Editing a minibinder against a RecQ mediated genome instability protein 1 OB-fold domain

A methionine, with its long, flexible, nonpolar side chain, lies on a strand of the binding site, which also offers a second methionine, two tyrosines and several polar loops. The target is the RecQ mediated genome instability protein 1 OB-fold domain-containing protein from Debaryomycetaceae, and the binder is a helical minibinder of 66 residues. Every structure and outcome described here is computed, not measured.

Target sequence: MSFDPQKYTTTNEAFTASEIQFDILQITNISTSKLRQLDEWKEYQDPNRVAVDRMGNSKIIRSIDNEDSDSIGSGSAIYKLLLRDTAGNLCFAYEYNDKLSFLHHKKDTKTPLGISLGGRLVVNRGTLIMNGVLMLKNAQCKYLGIVDDELAQTLNSGIGKKQIEILETELKDT

Starting binder sequence: QSAAYRFVEREAAKARRPAEFVDILREVKRRGGTPLERPYVFVQFALKYPNADGDDFRRILEELRN

This is the structural model for those sequences.
């Protein structure tokens, strides 16, 4: 079954009519500051620079509120997904008042995100659509993991450098 | 034609930055009146400010927690 979000851009509330299979193309942490995320990806990319920064200004400046929940892969993180269905339609999705267990409880990589891109996600019938965006709950999702190795290789190759470039661009554009 | 739709169309449209959106929401809530539909308000914030920093996303979600 396909899902074309452009058919819903002016529809404030609707629900998916069937089960839909997606590949996860992006996972974005929307709850951690972009500066913190950039630092975490830079540490991942070059771990030898980290020893000096443990004492560093970012901890002093940003440590006013002891934010244990600040890491990209934190259990309290909130994620936005970019999904692609079998017809090639792209759709954004958010965790909505519920944590998706595959994003929070099991980590399969050593990246700051803790999970590989390109996994297959099955989204149940009756999932909330708001203006073309899916609002996901854990009970409505079944994560199947990587089923297309070529896609996964493409998406995860150079992930650290790709994430740094994205974050630097976003910081300039704000 | 819910209160959330009117809030987004009329009040939140004045915001130039994600922090202003949240401040306007807090002010409208402080004045009382009709309840705001939480998921719709969040989605409209996210569509208007896809690059909002994590502090602002956390703030809007806290305001919509009720």
């Amino acid at each position: 079954m396909s899902f074309d979000p452009q058919k819903y851009t002016t529809t404030n509330e609707a629900f998916t009519a069937s089960e839909i299979q997606f590949d996860i193309l992006q996972i974005t942490n929307i709850s951690t500051s972009k500066l913190r995320q950039l630092d975490e990806w830079k540490e991942y990319q070059d771990p030898n620079r980290v020893a000096v920064d443990r004492m560093g200004n970012s901890k002093i400046i940003r440590s006013i509120d002891n934010e244990d929940s600040d890491s990209i892969g934190s259990g309290s993180a909130i994620y936005k997904l970019l999904l692609r269905d079998t017809a090639g339609n792209l759709c954004f999705a958010y965790e909505y008042n519920d944590k998706l267990s595959f994003l929070h409880h099991k980590k399969d990589t050593k990246t700051p995100l803790g999970i590989s891109l390109g996994g297959r996600l099955v989204v149940n019938r009756g999932t909330l659509i708001m203006n073309g965006v899916l609002m996901l709950k854990n009970a409505q999702c079944k994560y199947l993991g990587i089923v297309d190795d070529e896609l996964a290789q493409t998406l995860n190759s150079g992930i650290g450098k790709k994430q740094i470039e994205i974050l630097e661009t976003e910081l300039k554009d704000t | 034609q819910s209160a959330a739709y009117r809030f987004v169309e009329r009040e939140a449209a004045k915001a130039r930055r994600p922090a202003e959106f949240v401040d306007i929401l807090r002010e409208v809530k402080r004045r009382g009146g009709t309840p705001l539909e939480r998921p719709y308000v969040f989605v409209q914030f996210a569509l208007k400010y896809p690059n909002a920093d994590g502090d602002d996303f956390r703030r809007i979600l806290e305001e919509l927690r009720n």

That first methionine is M130. In the starting model, binder helix 3 lays P39, Y40, F42, V43 and A46 across the target patch formed by M130, M135, Y94 and Y96. Binder helix 4 sets F57 against target I30 and L61 against target I78, while Y5 of helix 1 reaches target N12. Each trial edits the parent, meaning the best design so far, and is compared with it.

Trial 1. G54P replaces a glycine in binder helix 4 that only grazes the target loop from I30 to S33. The modelled interaction gets much weaker, and the edit is dropped. Proline rests against all four loop residues, but binder D53 loses both its contact with target S33 and its hydrogen bond to the backbone of target K34. The rigid ring probably prevents the close approach that glycine allows.

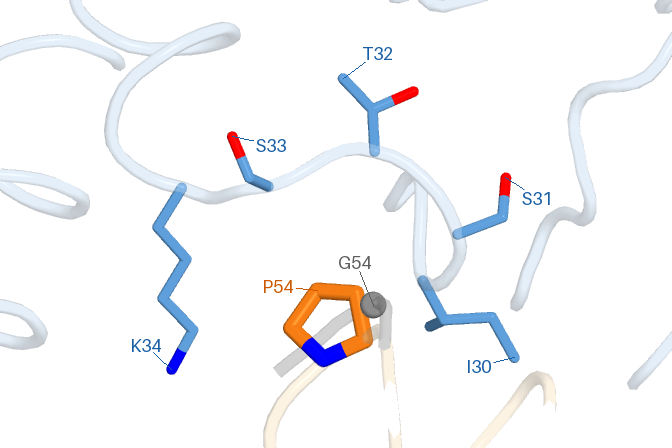
G54P beside target residues I30 to K34, with the old side chain in gray, the new one in orange and the target's residues in blue. Each close-up shows one of several predicted models, with close polar atoms joined by dashes; some don't hold up in repeat predictions, and the text doesn't count them.

Trial 2. Y5P puts proline in place of the helix 1 tyrosine that lies against target N12. The calculation strongly disfavors the variant, so Y5 stays. The binder can no longer be placed reliably on the target. Losing the tyrosine side chain may be enough to explain this, although proline, which lacks a backbone amide hydrogen, may also disturb the helix.

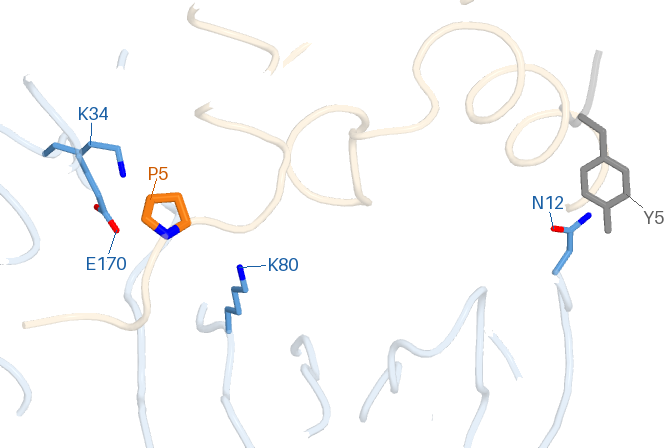
Y5P, with the variant superimposed on the parent's pose, and target N12, K34, K80 and E170.

Trial 3. P50L changes a binder loop proline that has only marginal contact with target K80. This variant is expected to be a much weaker binder and is set aside. Its placement is too uncertain for contacts to explain the result. One possibility is that proline holds the loop between helices 3 and 4 in a useful shape.

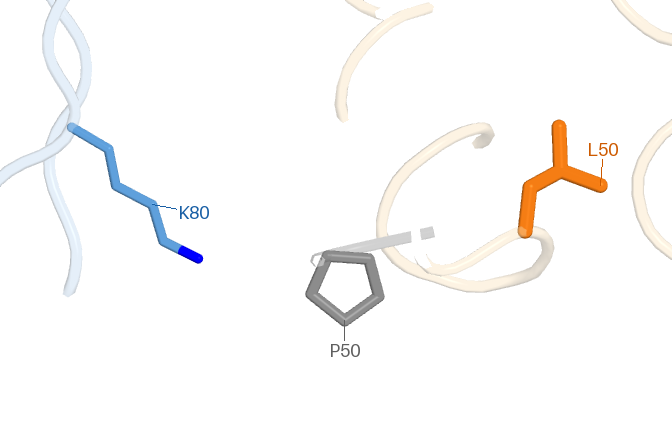
P50L, with the variant superimposed on the parent's pose, and target K80.

Trial 4. F57Y adds a hydroxyl to the helix 4 phenylalanine that rests on target I30. The edit is heavily disfavored by the calculation, and the parent keeps F57. Tyrosine still meets I30, so the contacts alone do not account for the loss. A plausible cost is the burial of a polar hydroxyl in nonpolar surroundings without a hydrogen-bond partner.

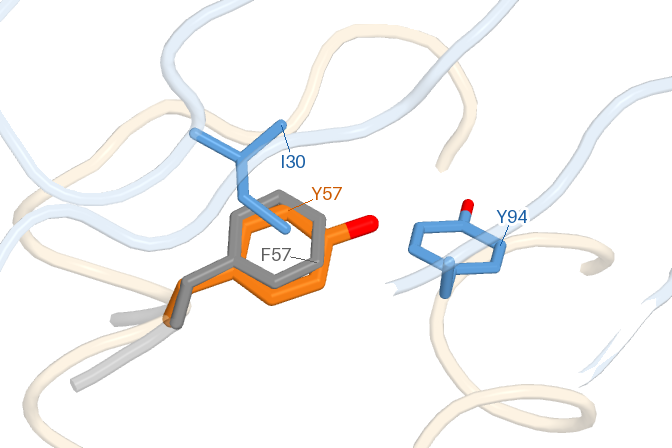
F57Y with target I30 and Y94.

Trial 5. L47G removes a helix 3 side chain that brushes target N131 and V133. A much weaker modelled interaction results, and leucine is retained. The prediction finds no dependable arrangement for the complex. Leucine favors helices whereas glycine loosens them, so the edit may destabilize the helix that carries much of the interface.

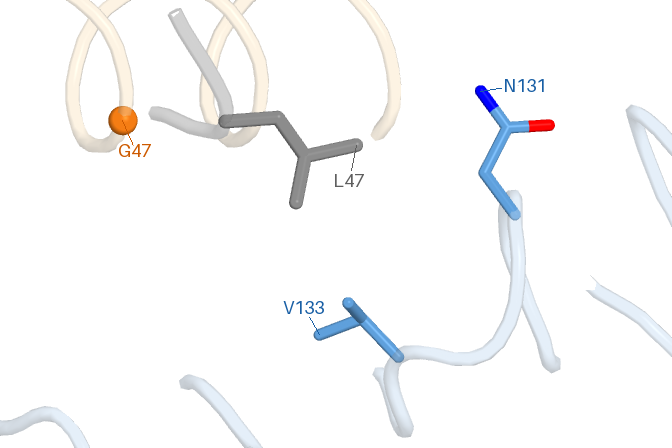
L47G with target N131 and V133.

Trial 6. G54F places an aromatic ring at the glycine that skims target I30 to S33. The variant is expected to be a far weaker binder, and glycine remains. No trustworthy binding geometry emerges. Taken with G54P, the result suggests that the target loop leaves little room for a side chain here.

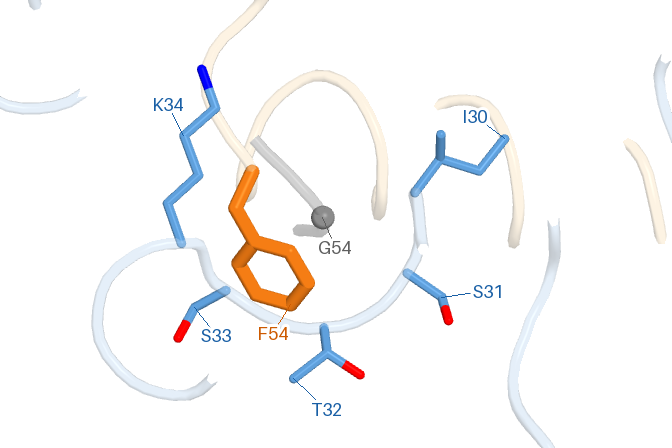
G54F with target residues I30 to K34.

Trial 7. L36N exchanges a helix 3 leucine, which has no consistent contact with the target, for asparagine. The modelled interaction gets stronger, and this variant becomes the parent. N36 forms a hydrogen bond to target E13 and lies against both E13 and L128. Elsewhere, binder Y5 gains a hydrogen bond to target E13, binder Y40 gains one to target N131, and binder L64 meets target Y96. An amide is a natural donor to a glutamate, and engaging this part of the site probably helps the neighboring residues settle.

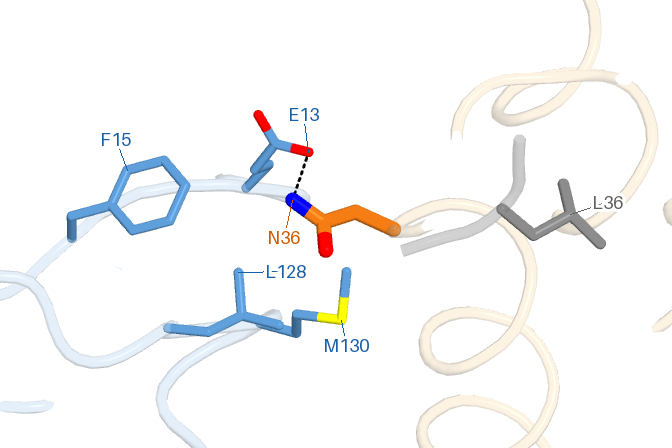
L36N, with the old binder superimposed on the new pose, and target E13, F15, L128 and M130.

Trial 8. F42Y, made in the parent that now carries N36, adds a hydroxyl to the helix 3 ring lying against target Y94 and M135. The calculation disfavors it, and F42 is kept. Tyrosine preserves both contacts and also reaches target Y96. The added contact may not repay the cost of taking the hydroxyl out of water.

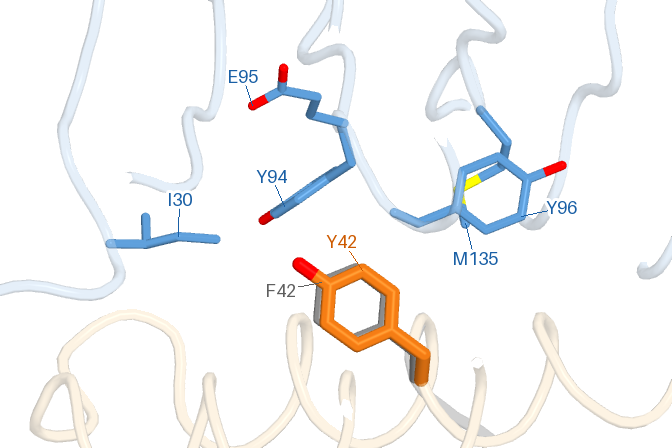
F42Y with target I30, Y94, E95, Y96 and M135.

Trial 9. A46E introduces glutamate where a helix 3 alanine sits against target Y94. The modelled interaction becomes far weaker, so the edit is discarded. The binder's position on the target is now uncertain. A spot that suits a methyl group beside an aromatic ring probably cannot accommodate a long, charged side chain.

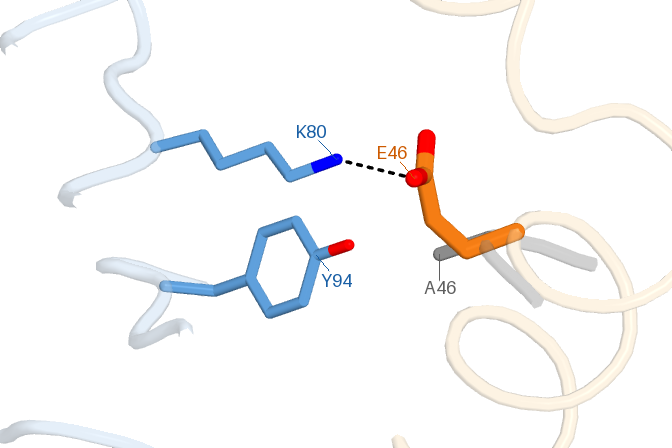
A46E with target K80 and Y94.

Trial 10. R65M replaces a helix 4 arginine that donates a hydrogen bond to the backbone of target N97. Predicted binding is about the same, and the parent keeps arginine. Methionine gives up the hydrogen bond and instead lies against target I78, Y96 and N97. The new packing seems to compensate for the lost polar interaction.

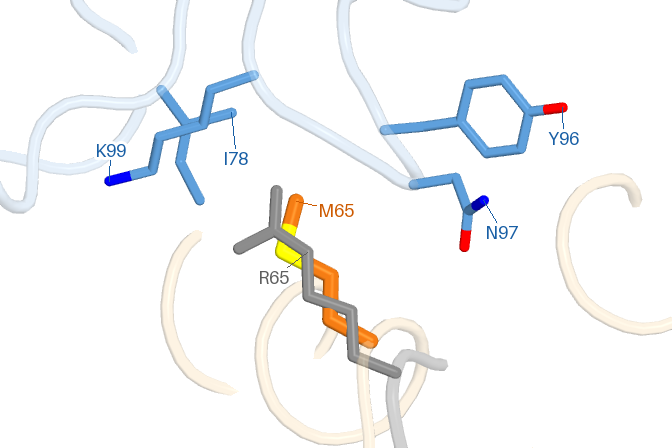
R65M with target I78, Y96, N97 and K99.

Trial 11. Y5Q alters the tyrosine that, in this parent, contacts target N12, E13 and M130 and forms a hydrogen bond to E13. The result is expected to be a much weaker binder and is not carried forward. Glutamine only grazes N12. Binder N36 also loses its contact with target L128, as binder L64 does with target Y96. Because glutamine suits a helix, this trial points more clearly than Y5P to a need for tyrosine's reach, ring and hydroxyl.

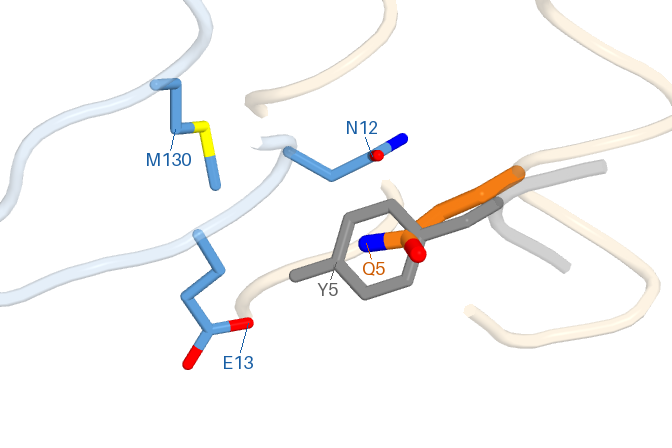
Y5Q with target N12, E13 and M130.

Trial 12. N36F substitutes phenylalanine for the asparagine that hydrogen-bonds to target E13 and touches target L128. The modelled interaction gets weaker, and N36 stays. The ring finds no lasting contact with the target. The backbone of binder R38 gains a hydrogen bond to target Y96, but the interactions that binder Y5, Y40 and L64 acquired in trial 7 disappear. In this parent, phenylalanine appears to behave much like the original leucine.

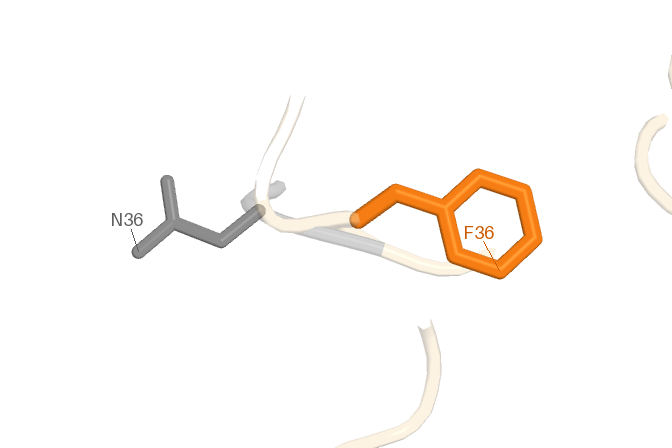
N36F, with the old binder superimposed on the new pose.

Trial 13. P39L changes a helix 3 proline that rests on target Y96 in the parent. The calculation favors the edit, making L36N+P39L the new parent. Leucine keeps the Y96 contact and extends to target M130 and M135. Binder N36 shifts from target L128 to M130, and binder L64 leaves target Y96. The larger nonpolar side chain probably fills the methionine patch more completely, and removing proline may also let the helix adjust.

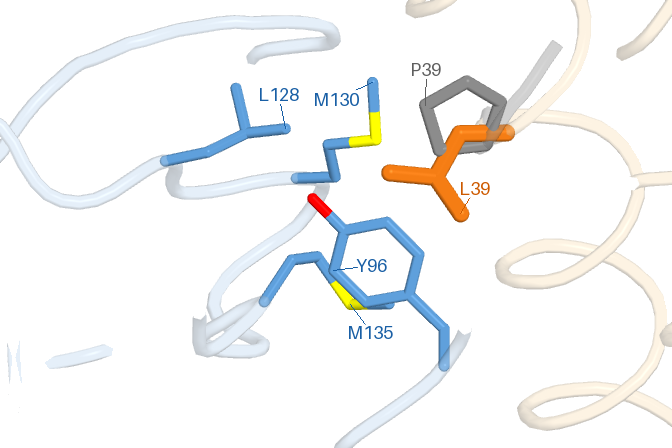
P39L with target Y96, L128, M130 and M135.

Trial 14. N36F is now made alongside L39, where the asparagine hydrogen-bonds to target E13 and contacts both E13 and M130. The calculation shows no clear preference, so the parent stands. Phenylalanine lies against target E13, F15, L128 and M130. The backbone of binder N51 gains a hydrogen bond to target K34, while binder Y5 loses contact with target M130. L39 apparently lets the ring reach a surface where packing can substitute for the hydrogen bond. As the comparison with trial 12 shows, an edit's effect can depend on its neighbors.

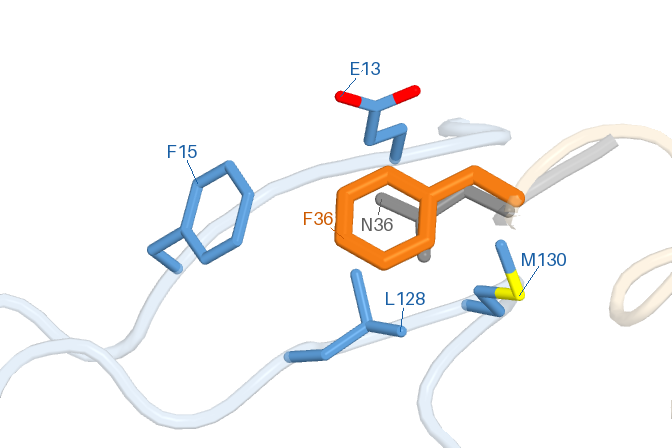
N36F with target E13, F15, L128 and M130.

Trial 15. Q1H edits the binder's first residue, which touches target N12. The modelled interaction is essentially unchanged, and the edit is not adopted. Histidine makes no persistent contact, and binder Y5 loses its contact with target M130. Chain ends are often mobile, which may be why the N12 contact counts for little.

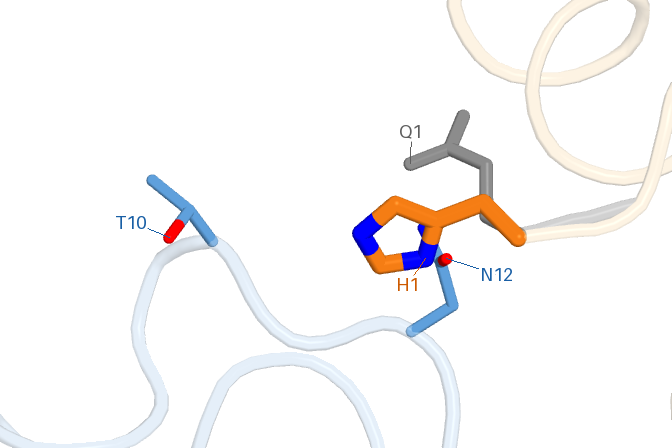
Q1H with target T10 and N12.

Trial 16. Y40H replaces a helix 3 tyrosine that hydrogen-bonds to target N12 and N131 and lies against both of them and M130. The variant is expected to bind about as well as the parent, which retains Y40. Histidine keeps both hydrogen bonds and the packing against N12 and M130, although binder Q1 loses touch with target N12 and binder L47 with target N131. Either polar aromatic ring seems able to do the main work here.

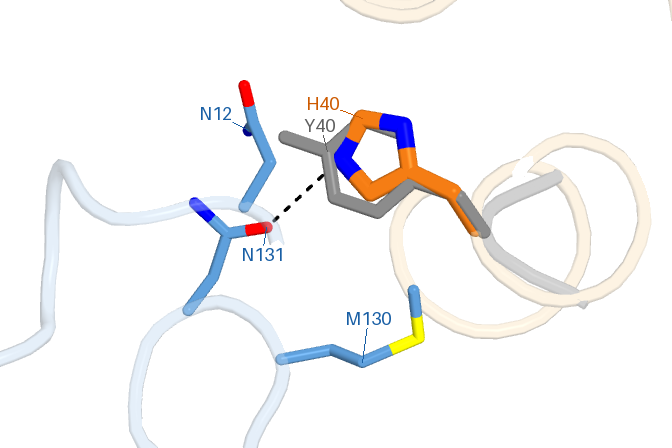
Y40H with target N12, M130 and N131.

Trial 17. N51H changes a binder loop residue in glancing contact with target K34, E170, D173 and T174. The calculation neither favors nor disfavors it, and N51 remains. Histidine settles against E170, but a contact at the rim of the interface probably buries too little surface to matter.

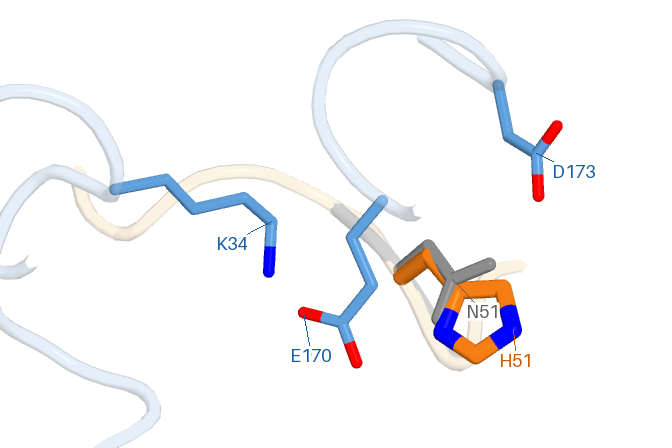
N51H with target K34, E170 and D173.

Trial 18. A46K puts lysine at the alanine facing target Y94. The modelled interaction gets much weaker, and alanine is kept. Lysine still touches Y94, but binder Y5 loses its packing against target E13 and M130, and binder R65 comes near the similarly charged target K99. Since glutamate is also strongly disfavored here, the likely problem is bulk or buried charge of either sign.

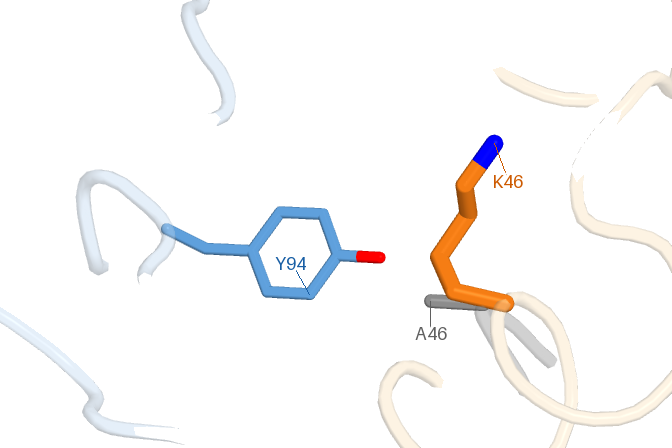
A46K with target Y94.

The best design overall is L36N+P39L, from trial 13. It is expected to be a much stronger binder than the starting design, and its interface is predicted with confidence.

Final binder sequence: QSAAYRFVEREAAKARRPAEFVDILREVKRRGGTPNERLYVFVQFALKYPNADGDDFRRILEELRN

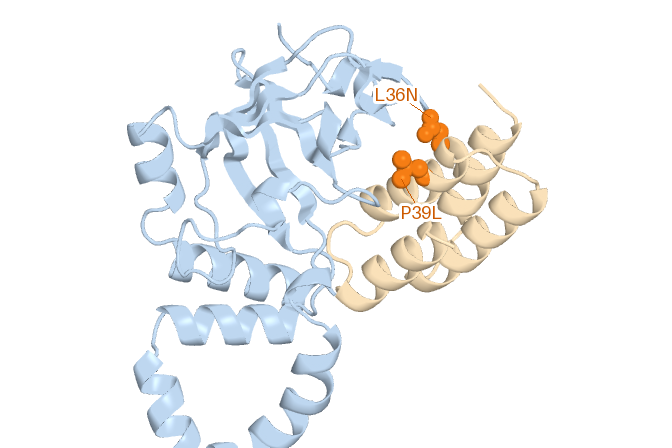
The final complex, with the target in pale blue, the binder in pale orange and the side chains changed by L36N+P39L as orange spheres.

The predictions favor a binder that covers target M130, M135, Y94 and Y96 with nonpolar side chains from helix 3: leucine at 39, phenylalanine at 42 and a small alanine at 46, together with the untested V43. On helix 4, they favor phenylalanine at 57 against target I30 and glycine at 54 beside the target's I30 to S33 loop. Binder D53 and R58 hydrogen-bond to the target backbone in that region, and binder L61 covers target I78 and Y96, though no trial edits these three.

Around target N12, E13 and N131, the predictions favor side chains that combine packing with hydrogen bonds: tyrosine at binder position 5, tyrosine or histidine at 40, and asparagine at 36, which phenylalanine matches only when L39 is present. Binder positions 1, 51 and 65 tolerate the substitutions tried, without gain. The changes to avoid, according to the calculation, are hydroxyls on F42 or F57, long charged residues at 46, proline or a bulky ring at 54, and the loss of Y5. L47 and P50 are also best preserved, since replacing them with glycine and leucine, respectively, carries a large predicted cost despite their light initial contact with the target.